A binder for this polymerase beta nucleotidyltransferase domain-containing protein from Clostridia faces a surface of helices and loops where nonpolar and charged side chains lie close together. It must displace water there while compensating any polar groups it buries.

Target: MYKRFTLNEQEKTNISDRIKRLLIERKEISFAYLFGSFVTDPFFRDIDAGVYLQAENMSPKQTLDYELSLGAGLEGEIHYPLDIKVLNYAPVPLCHSASSGVLLFSRNEDMRFEWVERTWDMYLDMEYFLRSNLRDLLLPEEEGTHRDRF

Starting binder, a 68-residue miniprotein: DILEKLEEFKEVLKRFFGGEDYYDEEADELLEEVEELIEKVSNGEFDEEDLEEVEEVMDKTEDYMKNH

Folding the sequences together gives this model.
């Protein structure tokens, strides 16, 4: 059984501030975003938070353990379920969604801007590729094309 | 060249999905579908039904982008 929550704008602001305060105490987090239905919709089931870590070389298991441990700890403090996503290894669509959300804090603006630029460059490259390049393969051979004869 | 375009699609997908360090079953399935299409082209087995599969994979990828 899942729950849906709704909060007014002041309540959302209060919860966001609490999440920011809890996350900023963790020095390994370079920057963090809130995104997803908590930010965009009147109802939500959990709070999506993206975090970009200073640490490198985390295995998938270490990443999942970090996400679950942090999420559970924050849920105990704010009493809403959080879905923590480590942005360092996340797919581009997830990173794009996070970067389009609400910035909670940043310790390194150069790193954040570089990540945002890289994320959007890759997202737009895929969007362009899907709209333009591969669809040409689905079109009938163009009239007057004589490639097969040559 | 359809082979060249499918190879490009595969490489773009790999970068898009964050590589081997992040598991996503839907992303893995999309990549596998593209690899199978590439194999068919390479073997001379690519036909009109496979063109429909290319379009389907592209639509699935677009839906993936919209849901994340």
């Amino acid at each position: 059984m899942y729950k849906r929550f709704t909060l007014n704008e002041q309540e959302k602001t209060n919860i966001s501030d609490r999440i920011k305060r809890l996350l900023i105490e963790r020095k390994e987090i370079s920057f963090a975003y809130l995104f997803g239905s908590f930010v965009t919709d009147p109802f939500f089931r959990d709070i999506d938070a993206g975090v970009y870590l200073q640490a490198e070389n985390m295995s998938p298991k270490q990443t999942l353990d970090y996400e679950l441990s942090l999420g559970a700890g924050l849920e105990g403090e704010i009493h809403y379920p959080l879905d923590i996503k480590v942005l360092n290894y996340a797919p581009v669509p997830l990173c794009h969604s996070a970067s389009s959300g609400v910035l909670l804090f940043s310790r390194n603006e150069d790193m954040r801007f570089e990540w945002v630029e890289r994320t959007w460059d890759m997202y737009l490259d895929m969007e362009y590729f899907l709209r333009s390049n591969l669809r040409d393969l689905l079109l009938p051979e163009e009239e007057g094309t004589h490639r097969d004869r040559f | 060249d359809i082979l060249e375009k499918l190879e490009e699609f595969k490489e773009v997908l790999k970068r898009f999905f964050g590589g081997e360090d992040y598991y996503d079953e839907e992303a893995d399935e999309l990549l596998e579908e593209v690899e199978e299409l590439i194999e068919k082209v390479s073997n001379g087995e690519f036909d009109e039904e496979d063109l429909e599969e290319v379009e389907e994979v592209m639509d699935k990828t677009e839906d993936y982008m919209k849901n994340h």

All structures and binding changes here are computed by a model, not measured. Each candidate is compared with the reference, the best design so far. Replacements are always in the binder, and the residues they touch are the target's.

What does L6M/F16M/Y22W/T61I do to the starting design, whose contacts are unknown because the model cannot place it reliably? Predicted affinity is lower. This candidate cannot be placed either, so no contacts explain the decline.

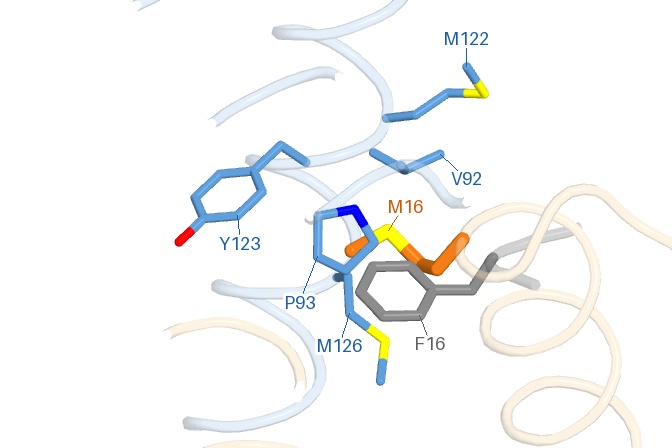
F16M near target Val92, Pro93 and Met126, with the old side chain gray, the new one orange and target residues blue. In every panel, a dashed line is a polar contact in that particular model; the discussion ignores those that don't recur across predictions.

How does H68F fare, changing the last residue of that same unplaced binder? It is predicted to boost binding and becomes the reference. Phe68 rests against target Pro93 and Leu94, with a backbone hydrogen bond to Ser97. A less polar side chain probably suits this greasy patch.

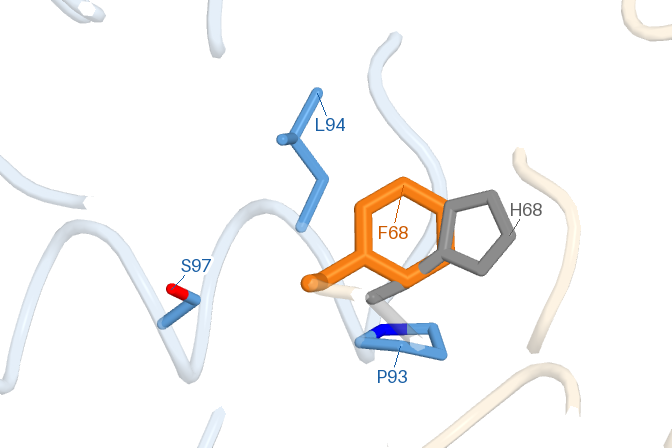
H68F with target Pro93, Leu94 and Ser97.

Binder Val12, in the first helix, touches target Met126. What follows from V12Y? Predicted affinity is much higher, and the replacement is kept. Tyr12 spans Asp125, Met126 and Phe129 and hydrogen-bonds to Asp125. The ring likely covers surface that valine cannot reach.

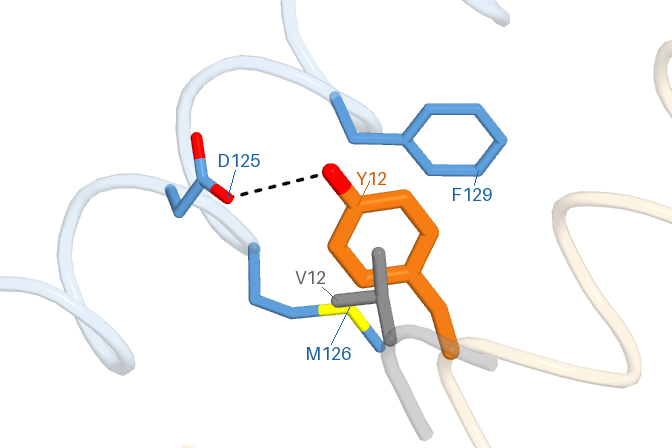
V12Y with target Asp125, Met126 and Phe129.

What about Y12M/F16H/F17L/E55D? Besides the contacts of Tyr12, this involves Phe16 against target Val92, Pro93, Tyr123 and Met126, Phe17 against Pro93, and Glu55 paired with Arg135. The candidate is far less likely to bind, by the model. Met12 lets go of Asp125 and His16 of Pro93 and Tyr123, while Leu17 and Asp55 keep the old partners. Lost aromatic coverage is plausible, though no single replacement can be blamed.

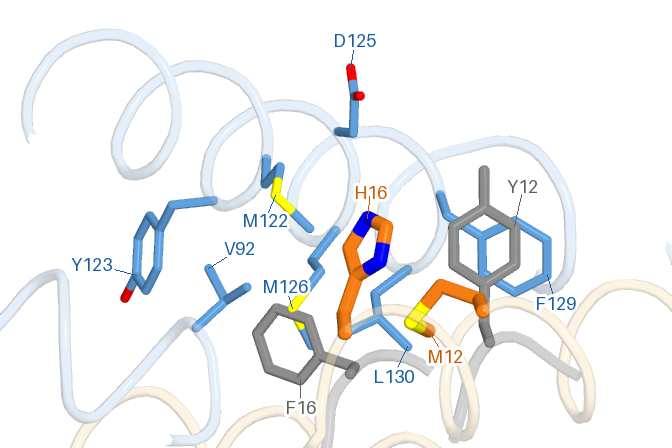
F16H and Y12M with target Val92, Tyr123, Asp125, Met126 and Phe129.

Where does F16L/E33D lead, given that Phe16 sits between target Val92 and Met126 and Glu33 has no lasting partner? The pair is predicted to be strongly deleterious. Leu16 keeps the backbone hydrogen bond to Val92 but misses Tyr123, and binder Tyr12 loses its bond to Asp125. Asp33 stays out of contact, so suspicion falls on the smaller side chain at 16.

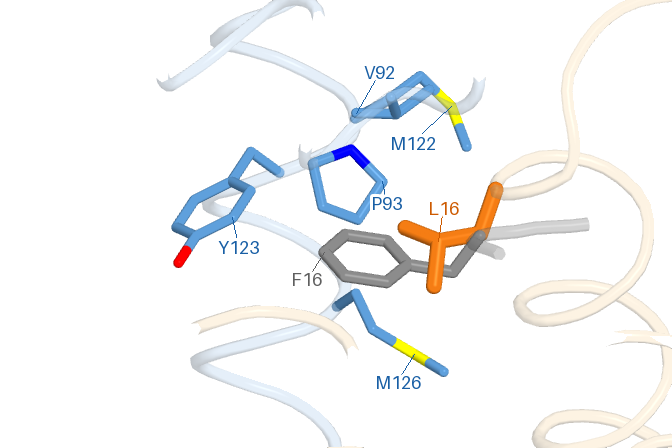
F16L with target Val92, Pro93, Tyr123 and Met126.

Binder Lys5 hydrogen-bonds to target Asn133 and touches Leu137, while Glu62, in the third helix, meets Leu130 and pairs with Arg135. What is the effect of K5L/E62L? It is predicted to be beneficial, and both replacements carry forward. Leu5 lies against Asn133, Leu62 against Leu130 and Arg131, and binder Met58 gains Phe129 and Asn133. Closer nonpolar packing may outweigh the lost polar bonds.

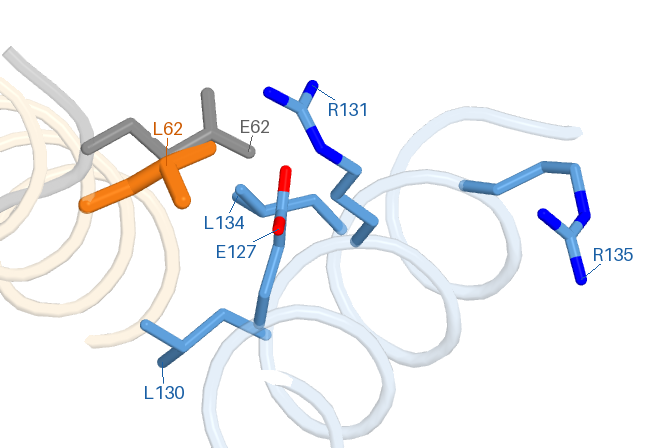
E62L with target Leu130, Arg131 and Arg135.

How does F16L behave alone on this reference, where Phe16 still reaches target Val92, Pro93, Tyr123 and Met126? It is predicted to diminish binding. Leucine again misses Tyr123, suggesting that it fills this space less well in the present setting.

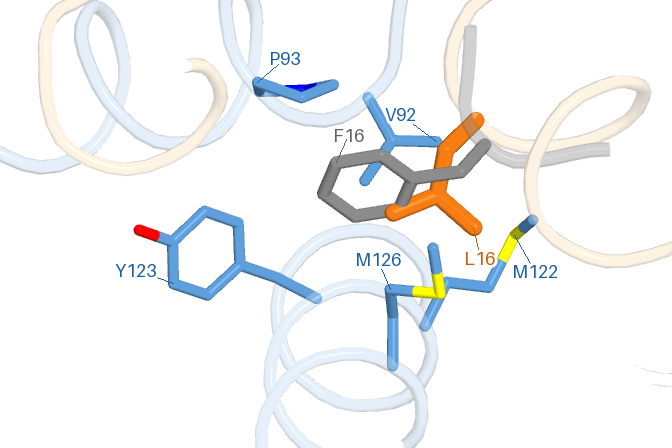
F16L with target Val92, Pro93, Tyr123 and Met126.

Binder Phe9 touches target Phe129 and Leu130, Phe16 and Phe17 share Pro93, and Met65 meets Tyr123, Met126 and Glu127. What comes of F9M/F16Y/F17M/M65Q? Predicted affinity is far lower. The model can no longer settle on a bound arrangement. Disturbing several nonpolar contacts at once may be the cause, but the effects cannot be separated.

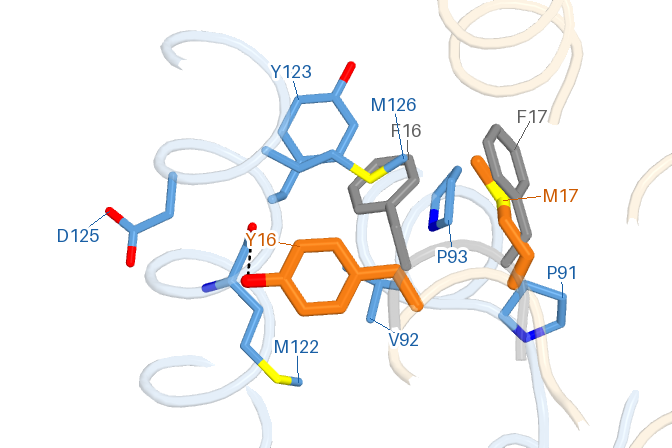
F16Y and F17M with target Val92, Pro93, Tyr123 and Met126.

And F16L/G19P/E55A/D59E? Beyond the Phe16 contacts, loop residue Gly19 has no regular partner, Glu55 touches target Leu134 and Leu138, and Asp59 touches Leu134. This candidate is more likely to bind, by the model, and becomes the reference. Pro19 meets Tyr89, binder Tyr22 hydrogen-bonds to the backbone of target Met58, Ala55 only grazes the target, and Glu59 retains Leu134. Since F16L alone is unfavorable, its companions presumably compensate, perhaps through a stiffer, better seated loop.

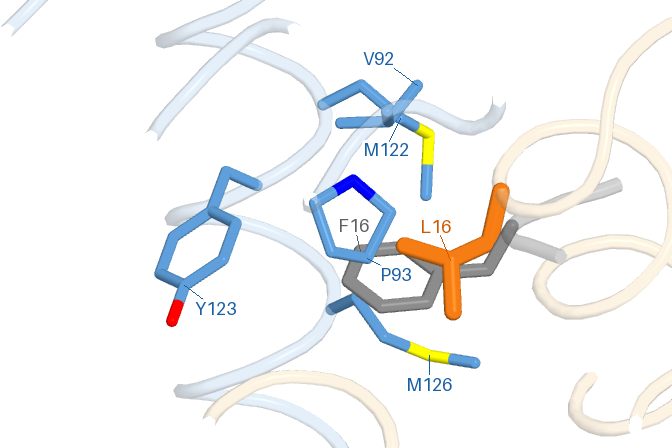
F16L with target Val92, Pro93, Tyr123 and Met126.

Binder Glu8 leans on target Phe129, and Glu48 has no consistent contact. Does E8R/E48D matter? It is predicted to be neutral, and the reference stands. Arg8 still touches Phe129 and Asp48 remains free, so the contact at 8 probably does not depend on the sign of the charge.

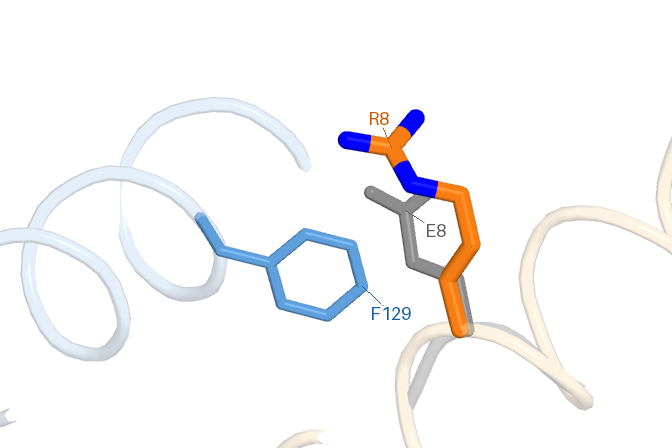
E8R with target Phe129.

What happens with Y12F, which takes the hydroxyl from a ring lying across target Asp125, Met126 and Phe129? Predicted affinity is about the same, and tyrosine stays. Phe12 covers the same residues. The Asp125 hydrogen bond is already absent from this reference, so the ring appears to be what counts.

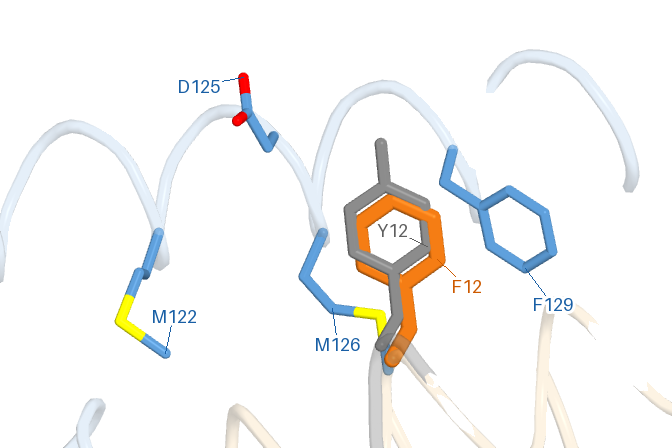
Y12F with target Asp125, Met126 and Phe129.

What if E8D shortens the binder side chain beside target Phe129? This is predicted to be harmless but brings no gain and is not kept. Asp8 maintains the contact, suggesting an undemanding position.

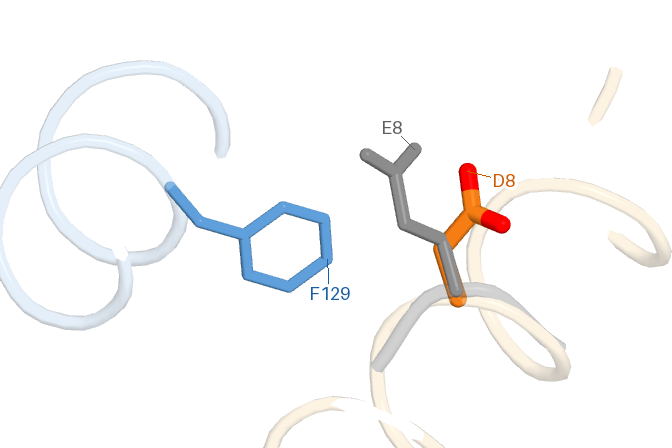
E8D with target Phe129.

Binder Phe9 and Met58 both touch target Phe129 and Leu130, Phe17 brushes Pro91, and Leu51 meets Leu137 and Phe150. How does F9L/F17L/L51D/M58L compare? It is predicted to diminish binding sharply. Leu9 retains only Phe129, Leu58 loses Phe129 and Leu130, Leu17 has no stable partner, and Asp51 scarcely reaches Leu137. Thinner packing and a charge beside nonpolar residues could both contribute.

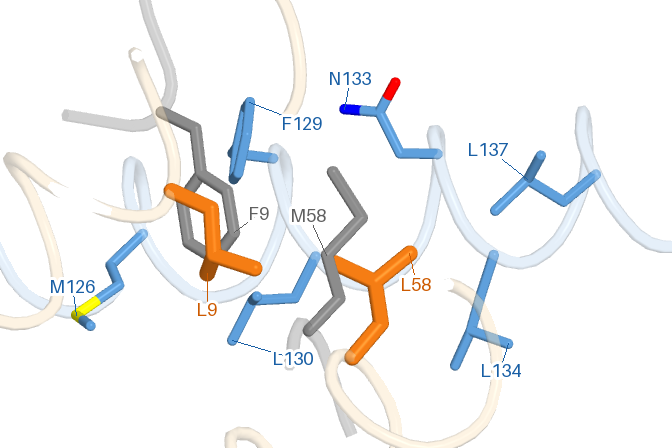
M58L and F9L with target Met126, Phe129, Leu130 and Leu134.

With Leu5 resting on target Phe129 and Asn133, what does L5R change? Predicted binding is essentially level, so leucine remains. Arg5 hydrogen-bonds to Asn133, forms a salt bridge with Asp136 and touches Phe150. These gains may just offset the lost Phe129 contact and the cost of stripping water from a charge.

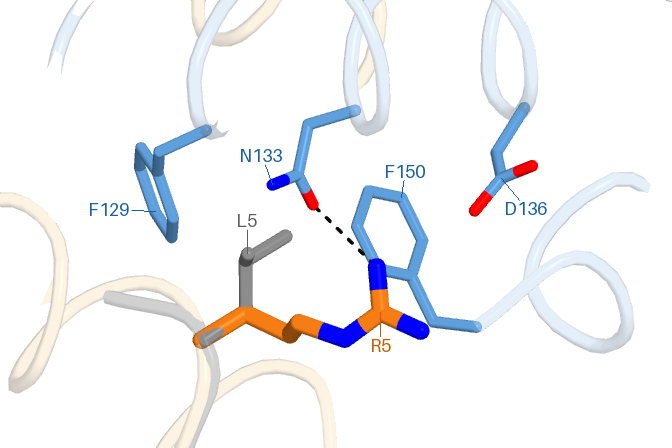
L5R with target Phe129, Asn133, Asp136 and Phe150.

What results from L16H/M58L/T61M/Y64K, where Leu16 bonds to the backbone of target Val92, Met58 spans Phe129 to Leu134, Thr61 touches Leu130 and Tyr64 touches Pro93? The set is predicted to be very harmful. His16 keeps only Met126, Leu58 loses Phe129, and Lys64 hardly meets Pro93, though Met61 holds Leu130. Polar groups near Pro93 may fit poorly, but none is tested alone.

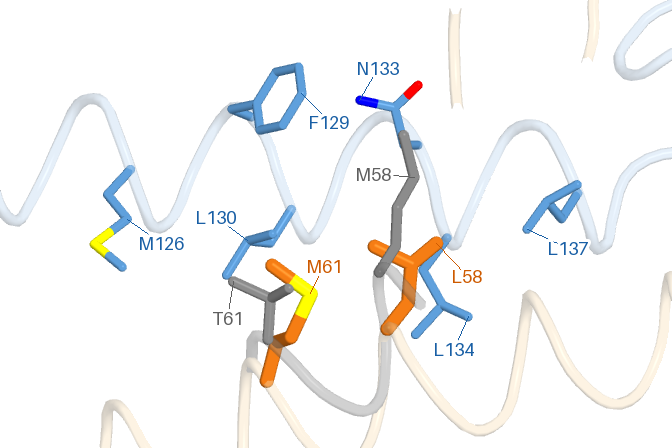
M58L and T61M with target Phe129, Leu130, Asn133 and Leu134.

Binder Phe9 nestles among target Met126, Phe129 and Leu130. What does F9K do? Predicted affinity is much lower. The binder shifts, and Lys9 hydrogen-bonds to the backbone of Phe129, Leu130 and Ser132 while touching Leu134. Those bonds apparently cannot repay the loss of a ring from nonpolar surroundings.

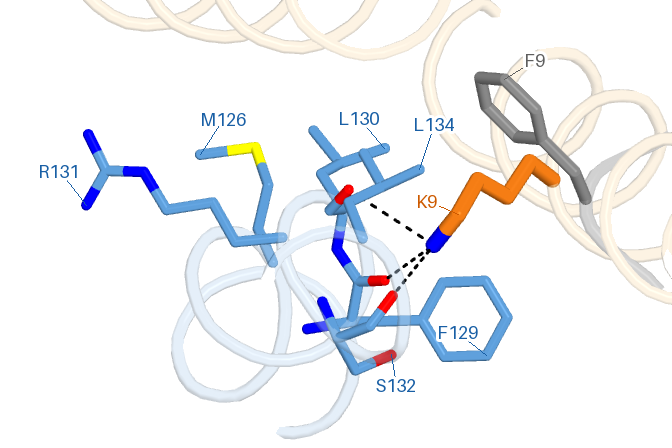
F9K with target Met126, Phe129, Leu130 and Ser132.

How much does F68V alter things, given that Phe68 covers target Pro91, Pro93 and Leu94 and bonds to Ser97? It is predicted to be roughly neutral and is not adopted. Val68 gives up Pro91 and Ser97 but keeps Pro93 and Leu94, so a smaller nonpolar group seems sufficient.

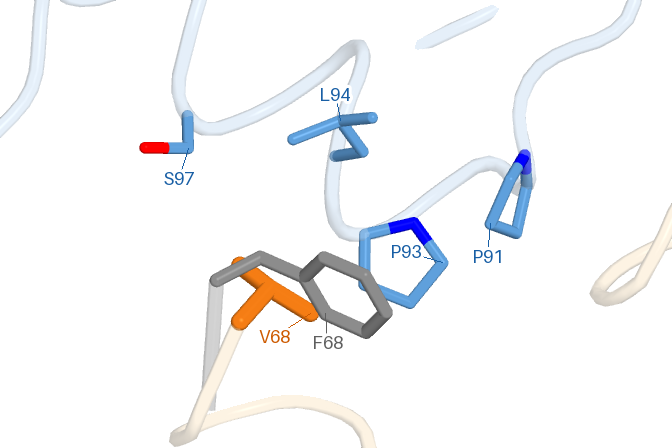
F68V with target Pro91, Pro93, Leu94 and Ser97.

Binder Ile2 only skims target Phe150. What is the effect of I2L? The candidate is about as likely to bind, by the model, and the reference holds. Leu2 makes no persistent contact, and there was probably little to lose.

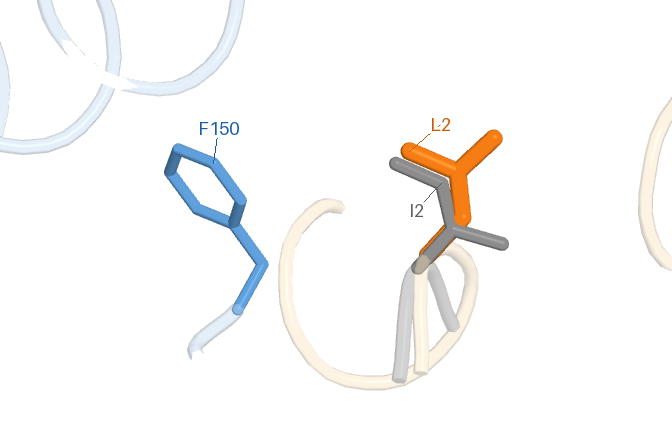
I2L with target Phe150.

The best design overall carries K5L/V12Y/F16L/G19P/E55A/D59E/E62L/H68F, with a confidently modelled interface and far higher predicted affinity than the start.

Final binder: DILELLEEFKEYLKRLFGPEDYYDEEADELLEEVEELIEKVSNGEFDEEDLEEVAEVMEKTLDYMKNF

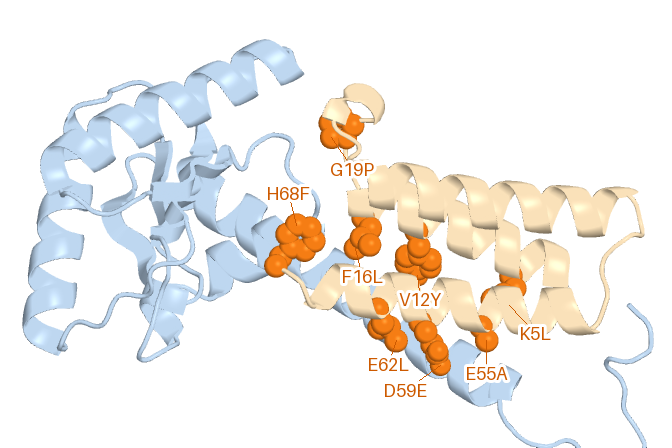
The final complex, with the target pale blue, the binder pale orange and side chains that differ from the start as orange spheres.

The predictions favor broad nonpolar coverage of target Met126, Phe129, Leu130 and Leu134. Binder Phe9 and an aromatic ring at 12, either tyrosine or phenylalanine, have the clearest support, with Met58, Leu62 and Met65 alongside them in the model. The patch around target Val92, Pro93 and Leu94 suits nonpolar side chains at binder positions 16 and 68. Phenylalanine or valine serves at 68, while leucine at 16 trails phenylalanine unless accompanied by G19P/E55A/D59E. Binder Pro19 and Tyr22 extend the interface to target Tyr89, and Leu51 reaches Leu137 and Phe150.

Binder positions 2, 5 and 8 tolerate the alternatives tried, and an added salt bridge need not raise predicted affinity. The clearest thing to avoid is lysine at 9. Histidine at 16, leucine at 58 and polar replacements at 51, 64 or 65 also warrant caution, although they appear only in combinations.